Target (putative snRNP Sm-like protein): MASGIERPLDLLNQSKGKEVLVQLKGDKQYVGTLVAFDIHINVVLDNAKEMVEGEIKKNIGLTFVRGDTIIYISPASTSVEK

Starting binder, a 71-residue minibinder: SLKIIKYNLKPINDKEAEFSYILDNGKEYSVIFPAPGEGPIFFYHYAKDGKLYLKVWDVKNDKWKEIELPQ

This is the structural model for those sequences.
């Protein structure tokens, strides 16, 4: 079992305090520090930036993201786009 | 050894998603897998014994599903 990843929330626990890429519906991405999440995969990002087509469009700062808008969350260190 | 340096994951319809990736030798690949559109897709990739794998959470069966990735 890879580093205590038995369930999806374990993956998120390992990402707390780290920069993550959040892929949203509608081809929008946020990149920011994962501060908090809940069992519905609502997340709070700090120092968040909105990216569209690989380009930073906005600096958002601290933001809440609803789980129902999220396609996936991945570590930014190996992410597809900045 | 070959490593994934860039990847993306995209739902392509209500039943399937595509995982696309670029290896450090510059070659590009993709795989399509079942992913009913219910909430976020949880996944991670890893290498073992010279092979590349994608693990995707299967919500219906409450377990991880493993897919060997082309290279």
């Amino acid at each position: 079992m890879a580093s205590g990843i038995e369930r999806p929330l374990d993956l998120l626990n390992q990402s707390k305090g780290k920069e993550v890429l959040v892929q949203l519906k509608g081809d929008k991405q946020y990149v920011g520090t994962l501060v908090a999440f809940d069992i519905h995969i609502n997340v709070v990002l700090d120092n968040a930036k909105e990216m569209v087509e690989g380009e930073i469009k906005k600096n958002i700062g601290l933001t809440f993201v609803r789980g129902d808008t999220i396609i996936y969350i991945s570590p930014a260190s190996t992410s597809v786009e900045k | 050894s070959l490593k994934i340096i860039k990847y993306n994951l995209k739902p392509i319809n209500d039943k399937e998603a595509e995982f696309s990736y670029i290896l450090d030798n510059g070659k590009e690949y993709s795989v399509i897998f079942p992913a009913p559109g219910e909430g976020p897709i949880f996944f991670y990739h890893y290498a073992k014994d010279g092979k590349l794998y994608l693990k995707v959470w299967d919500v219906k069966n409450d377990k991880w599903k493993e897919i060997e990735l082309p290279q």

What does the binder face? The modelled site on the target centers on an exposed strand, I71 to P75, which offers backbone for pairing as well as the side chains of I71, Y72 and I73. To one side lies a greasy patch built from I5, P8, L11, L12 and I41, with charged R7 beside it. To the other lies a more polar tail, S77 to K82.

How does the starting binder sit there? Its first strand carries K6, Y7, N8, L9 and P11 along the target's strand and tail. Its fourth strand, I41 to Y44, pairs with the target's strand and reaches the greasy patch. W57, D62 and W64 cover the target's I5 to P8. No binder described here has been made or tested; the structures and the effects on binding are all computed.

## I41Y

Does I41Y confer improved recognition of the target? In the parent sequence, here the starting binder, I41 opens the fourth strand and pairs backbone to backbone with the target's I71.

Prediction: No; recognition is about the same, and the parent sequence stays. Y41 keeps the backbone pairing while the binder shifts in its site. Binder Y7 now reaches the target's L21 and the backbone of P75, and the backbone of F43 bonds to S74. A likely reason is that tyrosine, though larger and more polar, is still an aromatic residue that can lie against a largely hydrophobic strand.

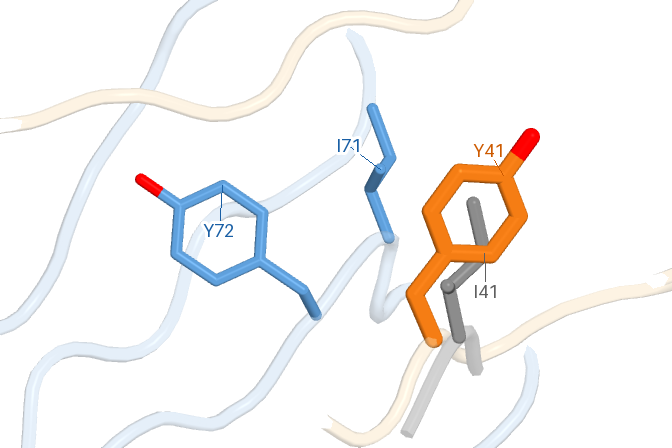
Close-up of I41Y: old side chain gray, new one orange, target residues I71 and Y72 blue. Only one of the repeated predictions is pictured each time, with dashes for its possible hydrogen bonds; only those that persist from model to model count as bonds in the text.

## F42K

Is F42K harmful or helpful? F42 is on the binder's fourth strand, with its ring against the target's P8, L12 and I41.

Prediction: Harmful, apparently, and by a wide margin. The parent sequence stays. The model finds no reliable placement for this mutant, so there are no new contacts to read. The probable cause is lysine's positive charge, which is costly to bury among hydrophobic side chains.

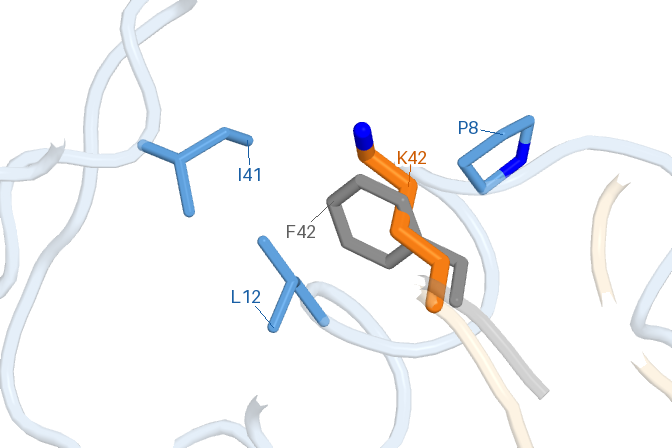
Close-up of F42K with target residues P8, L12 and I41.

## Y7F + D24S + F42L

I'm worried Y7F + D24S + F42L might wreck binding. Should I be? Y7, on the first strand, lies against the target's S74, T78 and V80. D24 is in a loop with no steady contact, and F42 fills the patch formed by P8, L12 and I41.

Prediction: No, the combination should enhance it. This mutant becomes the parent sequence. F7 now rests on the target's L21 and S74, S24 still touches nothing steadily, and L42 keeps the old contacts of F42 and adds I73. The pose also shifts, and I41 gains backbone pairing with I73. Leucine is hydrophobic like phenylalanine, which probably suits the patch, but the mutations came together and none can be credited alone.

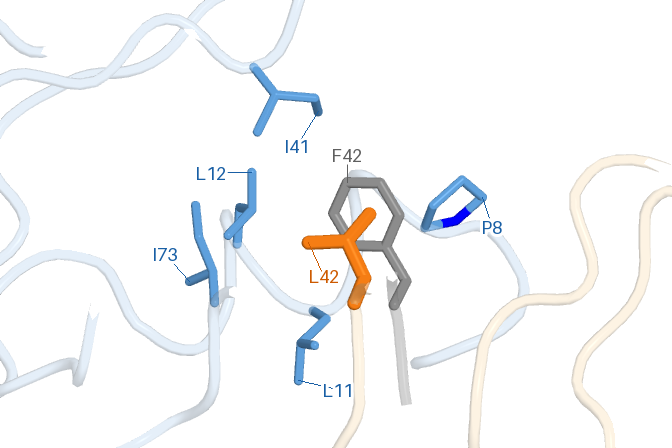
Close-up of F42L with target residues P8, L11, L12, I41 and I73.

## W64N

I would be grateful to learn whether the W64N variant is expected to keep, gain or lose binding to the target. W64, on the sixth strand, covers the target's I5, E6, R7, P8 and L11, and its side chain bonds to the backbone of E6.

Prediction: Likely to lose binding; the parent sequence stays. N64 makes no steady contact, and the nearby salt bridge between binder D62 and target R7 disappears as well. Small new contacts from L9, F43 and W57 do not seem to compensate. Asparagine is probably too small and too polar to replace the broad indole ring.

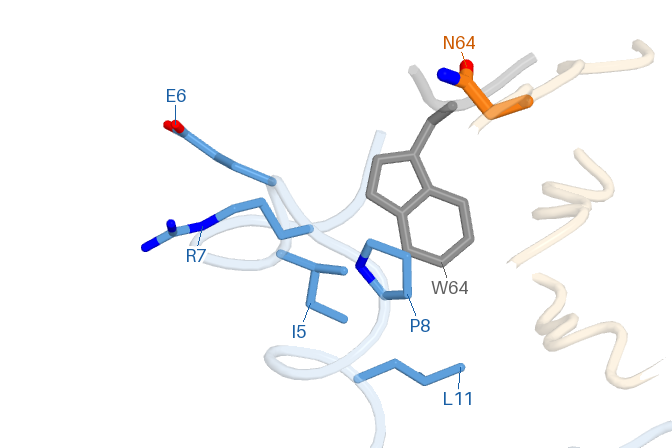
Close-up of W64N with target residues I5, E6, R7, P8 and L11.

## F7K

Does F7K confer improved recognition of the target? F7, on the first strand, packs against the target's L21 and S74.

Prediction: Yes, recognition improves greatly, and this mutant is the new parent sequence. K7 still lies along L21, and its side chain now hydrogen-bonds to S74 and to the backbone of P75. The likely reason is that lysine pairs a long hydrophobic stem with a polar end, so it can satisfy both the leucine and its polar neighbors. Phenylalanine has nothing to offer the latter.

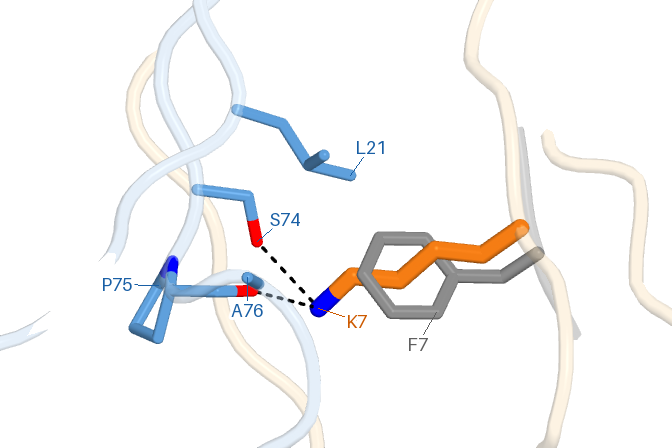
Close-up of F7K with target residues L21, S74, P75 and A76.

## I41F + L42F + Y46W

Is I41F + L42F + Y46W harmful or helpful? All three positions are on the fourth strand. I41 pairs with the backbone of the target's I71 and I73 and leans on Y72; L42 sits against P8, I41 and I73; Y46 only grazes S79 and V80.

Prediction: Harmful, apparently, so the parent sequence stays. F41 keeps the pairing and adds side-chain contact with I71. F42 trades I73 for L12, and W46 settles on M1 and S79. Contact is not obviously poorer, so the contacts do not explain the loss. Crowding by larger side chains is possible, but no single mutation can be blamed.

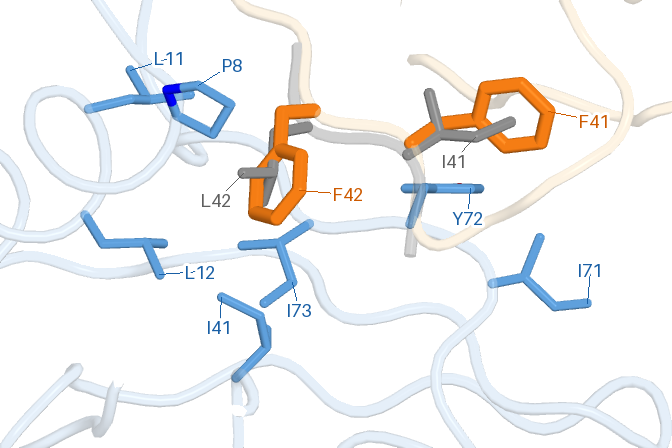
Close-up of I41F and L42F with target residues P8, L11, L12, I41, I71, Y72 and I73.

## L9D

I'm worried L9D might wreck binding. Should I be? L9 is in the first strand, its side chain against the ring of the target's Y72.

Prediction: Yes, binding is predicted to worsen, and the parent sequence stays. D9 hardly meets Y72, and the pose shifts. K7 loses its hydrogen bonds to S74 and P75, and N8 loses its own to Y72, while I4, F19 and L42 pick up scattered contacts. A negative charge is probably a poor partner for the face of an aromatic ring.

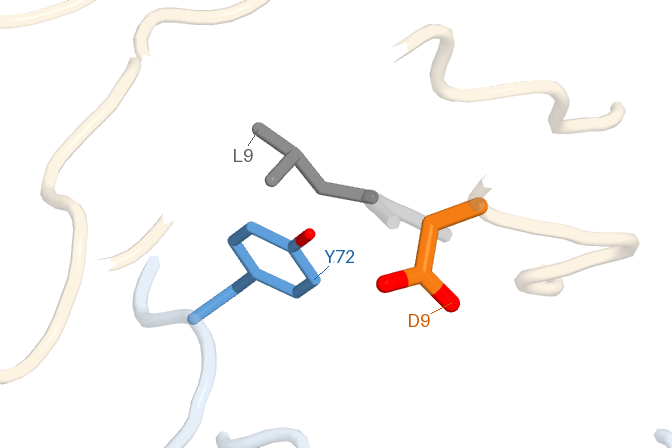
Close-up of L9D, the old binder laid onto the new pose, with target residue Y72.

## Y46R

I would be grateful to learn whether the Y46R variant is expected to keep, gain or lose binding to the target. Y46, late in the fourth strand, has only faint contact with the target's S79 and V80.

Prediction: Likely to lose binding, and heavily; the parent sequence stays. R46 swings toward S3 with an equally faint touch, and K7 no longer packs on L21. These changes look too small to account for so large a drop. Swapping an aromatic ring for a charged chain may matter in ways the contacts do not show.

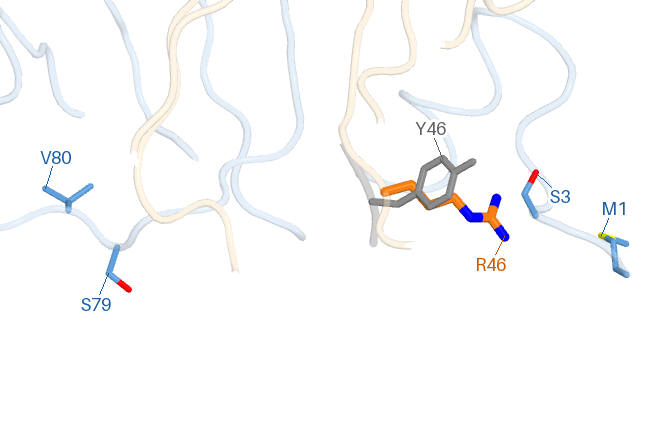
Close-up of Y46R with target residues M1, S3, S79 and V80.

## K7Y + E38F + P40L

Does K7Y + E38F + P40L confer improved recognition of the target? K7 packs on the target's L21 and bonds to S74 and the backbone of P75. E38, in a loop, has no steady contact, while P40, at the loop's end, rests on I41 and I70.

Prediction: No, recognition worsens severely, and the parent sequence stays. The model cannot place this mutant dependably, so its new contacts are unknown. K7Y gives up lysine's charged end, which may contribute, but the mutations cannot be separated.

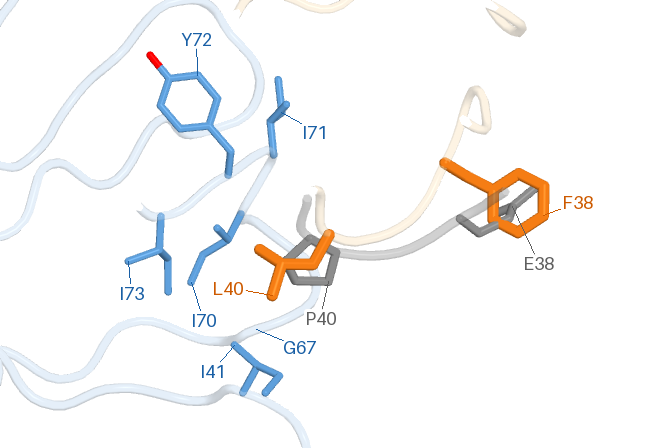
Close-up of P40L and E38F with target residues I41, G67, I70, I71, Y72 and I73.

## P40G

Is P40G harmful or helpful? P40 leads into the fourth strand and rests on the target's I41 and I70.

Prediction: Neither, apparently; the result is about level, and the parent sequence stays. G40 has no side chain to pack, but its backbone now pairs with that of the target's I70 and I71, and L42 touches L12. The new pairing plausibly offsets the lost hydrophobic contact.

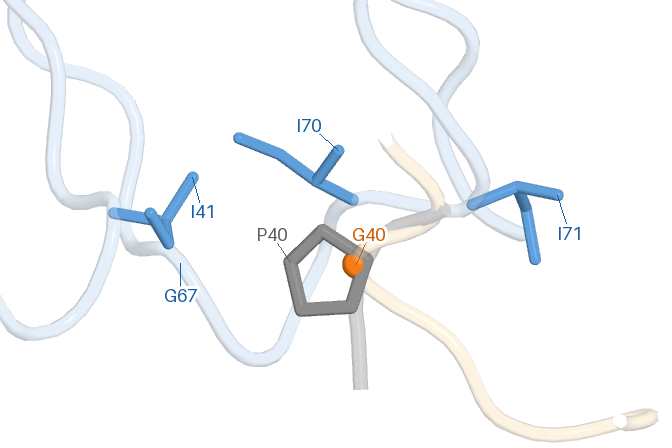
Close-up of P40G with target residues I41, G67, I70 and I71.

## I41E

I'm worried I41E might wreck binding. Should I be? I41 pairs with the backbone of the target's I71 and I73, and its side chain lies on Y72.

Prediction: Yes, binding is predicted to worsen by a large amount, so the parent sequence stays. E41 keeps the same pairing and still meets Y72. Elsewhere, Y46 gains contact with E81 and W64 loses its packing on E6. With the local contacts intact, the likeliest culprit is the charge itself, set against a hydrophobic stretch of the target.

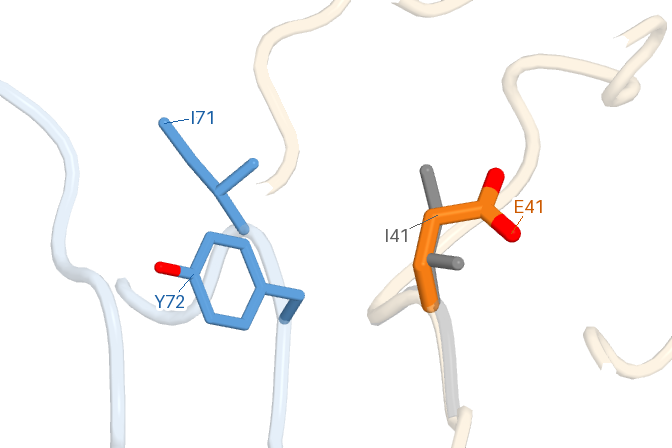
Close-up of I41E with target residues I71 and Y72.

## W57E

I would be grateful to learn whether the W57E variant is expected to keep, gain or lose binding to the target. W57, on the fifth strand, spreads over the target's R7 and P8.

Prediction: Likely to lose binding; the parent sequence stays. E57 keeps P8 but not R7, despite their opposite charges. W64 also lets go of E6, and I41 of Y72, with only a new L42 contact to L12 in return. Glutamate probably cannot replace the wide aromatic surface of tryptophan.

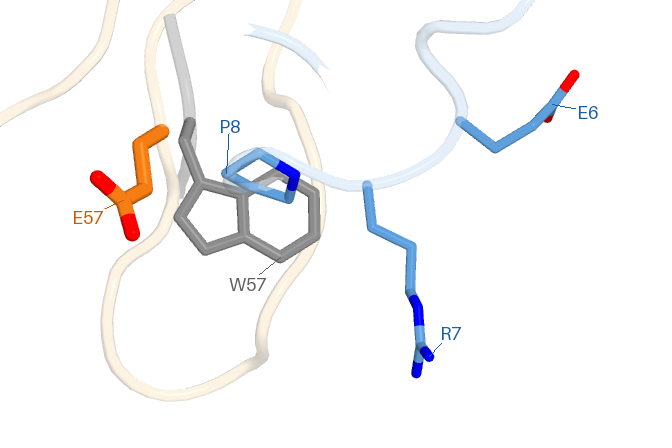
Close-up of W57E with target residues E6, R7 and P8.

## F43Q

Does F43Q confer improved recognition of the target? F43, mid-strand, packs on the target's Y72 and S74, while its backbone bonds to I73 and S74.

Prediction: No, recognition worsens sharply, and the parent sequence stays. Q43 shows the very same contacts, so they do not explain the result. One inference is that a polar amide gains less than an aromatic ring from lying against Y72.

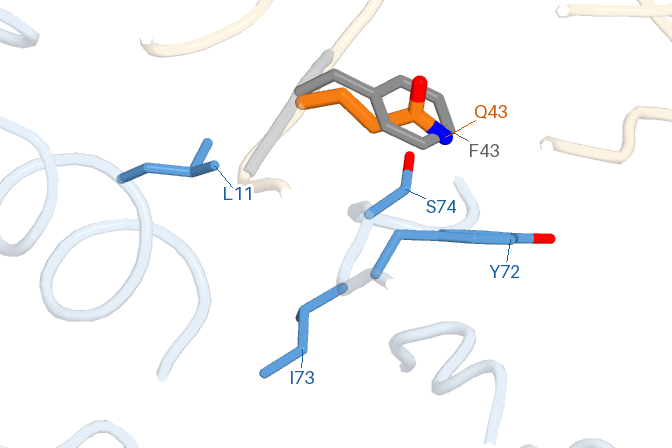
Close-up of F43Q with target residues L11, Y72, I73 and S74.

## H45K

Is H45K harmful or helpful? H45, on the fourth strand, packs on the target's T78.

Prediction: Harmful, apparently, and strongly so; the parent sequence stays. Yet K45 keeps T78, adds a hydrogen bond to it and pairs with the backbone of S79, while A47 and K48 gain contacts along the tail. Against that, K7 loses L21 and its bond to S74. That loss may weigh more, but the contacts leave the size of the drop unexplained.

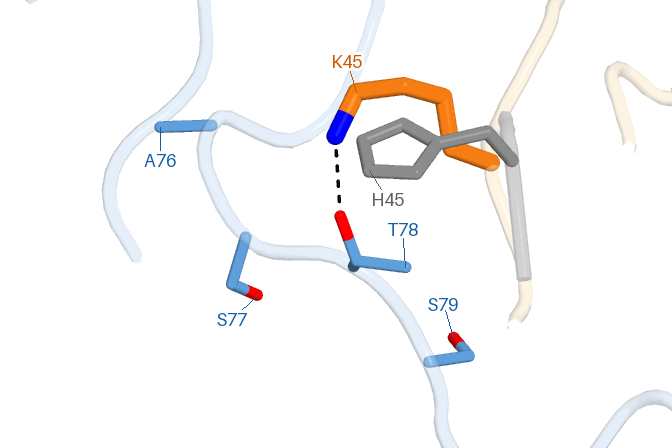
Close-up of H45K with target residues A76, S77, T78 and S79.

## L9A

I'm worried L9A might wreck binding. Should I be? L9 packs on the ring of the target's Y72.

Prediction: No, it should enhance it, and this mutant becomes the parent sequence. A9 still touches Y72, and now N8 packs there too. A47 pairs with the backbone of S79 and E81, although H45 loses T78. The smaller side chain may simply leave its neighbors more room to settle.

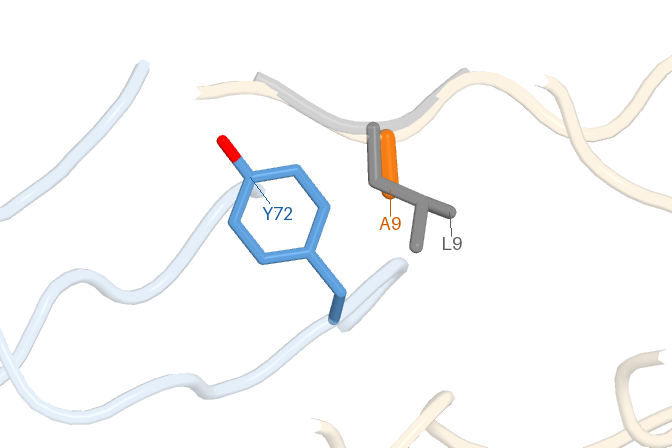
Close-up of L9A with target residue Y72.

## I4L + N8Q + Y46H

I would be grateful to learn whether the I4L + N8Q + Y46H variant is expected to keep, gain or lose binding to the target. I4, in a loop, only brushes the target's T78. N8 bonds to and packs on Y72, and Y46 packs on S79.

Prediction: Likely to lose binding, by a large margin; the parent sequence stays. L4 is no better placed than I4, Q8 keeps the packing but not the hydrogen bond, and H46 merely skims S79 and V80. A47 also loses its backbone pairing. The longer side chain of Q8 may misplace its polar end, though the mutations cannot be told apart.

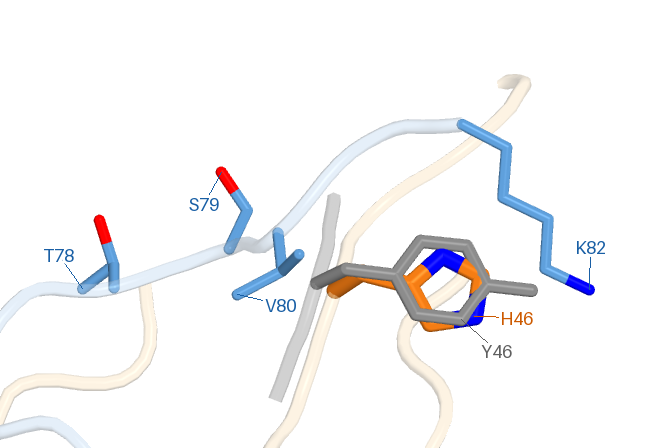
Close-up of Y46H with target residues T78, S79, V80 and K82.

## D62E

Does D62E confer improved recognition of the target? D62, on the sixth strand, forms a salt bridge with the target's R7.

Prediction: No; recognition is about the same, and the parent sequence stays. E62 has the same charge but only grazes R7, while H45 regains T78. Retaining the negative charge near R7 may be enough, even without a well-formed salt bridge.

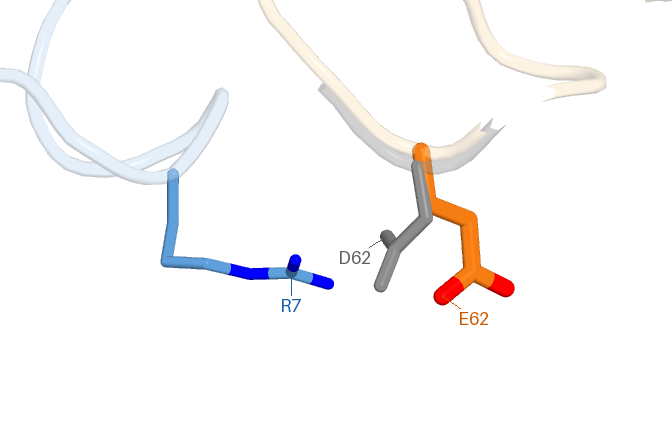
Close-up of D62E with target residue R7.

## The best design

Which sequence leads after all this? It is the L9A mutant, which differs from the starting binder by Y7K, L9A, D24S and F42L and is predicted to bind far better.

Final binder: SLKIIKKNAKPINDKEAEFSYILSNGKEYSVIFPAPGEGPILFYHYAKDGKLYLKVWDVKNDKWKEIELPQ

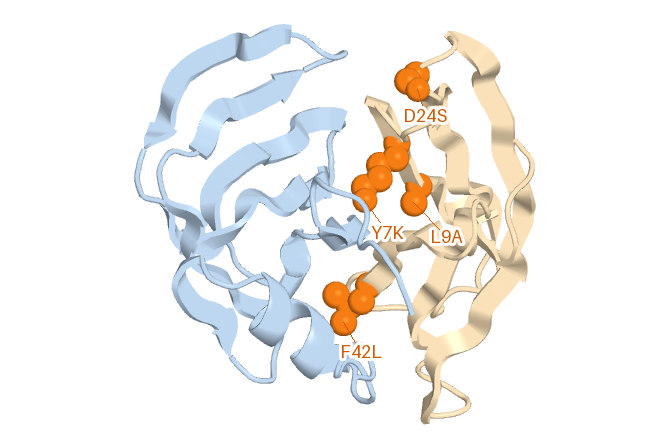
The whole final complex, target pale blue and binder pale orange, with side chains that differ from the start as orange spheres.

## What this target wants

Which positions carry the interface, and what do they need? On the first strand, the predictions favor lysine at 7, where a long stem meets L21 and a polar end meets S74 and P75. They favor a small, uncharged residue at 9 against Y72. N8 bonds to Y72 and looks worth keeping, though it was changed only in company.

On the fourth strand, position 41 accepts isoleucine or tyrosine but not glutamate. Position 42 needs a hydrophobic side chain; leucine arrived with other mutations, so its edge over phenylalanine is unproven. Phenylalanine at 43 is strongly preferred to glutamine, histidine at 45 to lysine, and tyrosine at 46 to arginine. Position 40 tolerates proline or glycine.

Over the target's I5 to L11, tryptophans at 57 and 64 supply broad aromatic cover, and an acidic residue at 62 suits R7.

What should be avoided? Above all, charge facing the hydrophobic patch or the strand beside it. Lysine at 7 does well because polar partners are within reach; lysine at 42 has none. Contacts alone are also an unsafe guide, since F43Q keeps every one and is still predicted to bind far worse.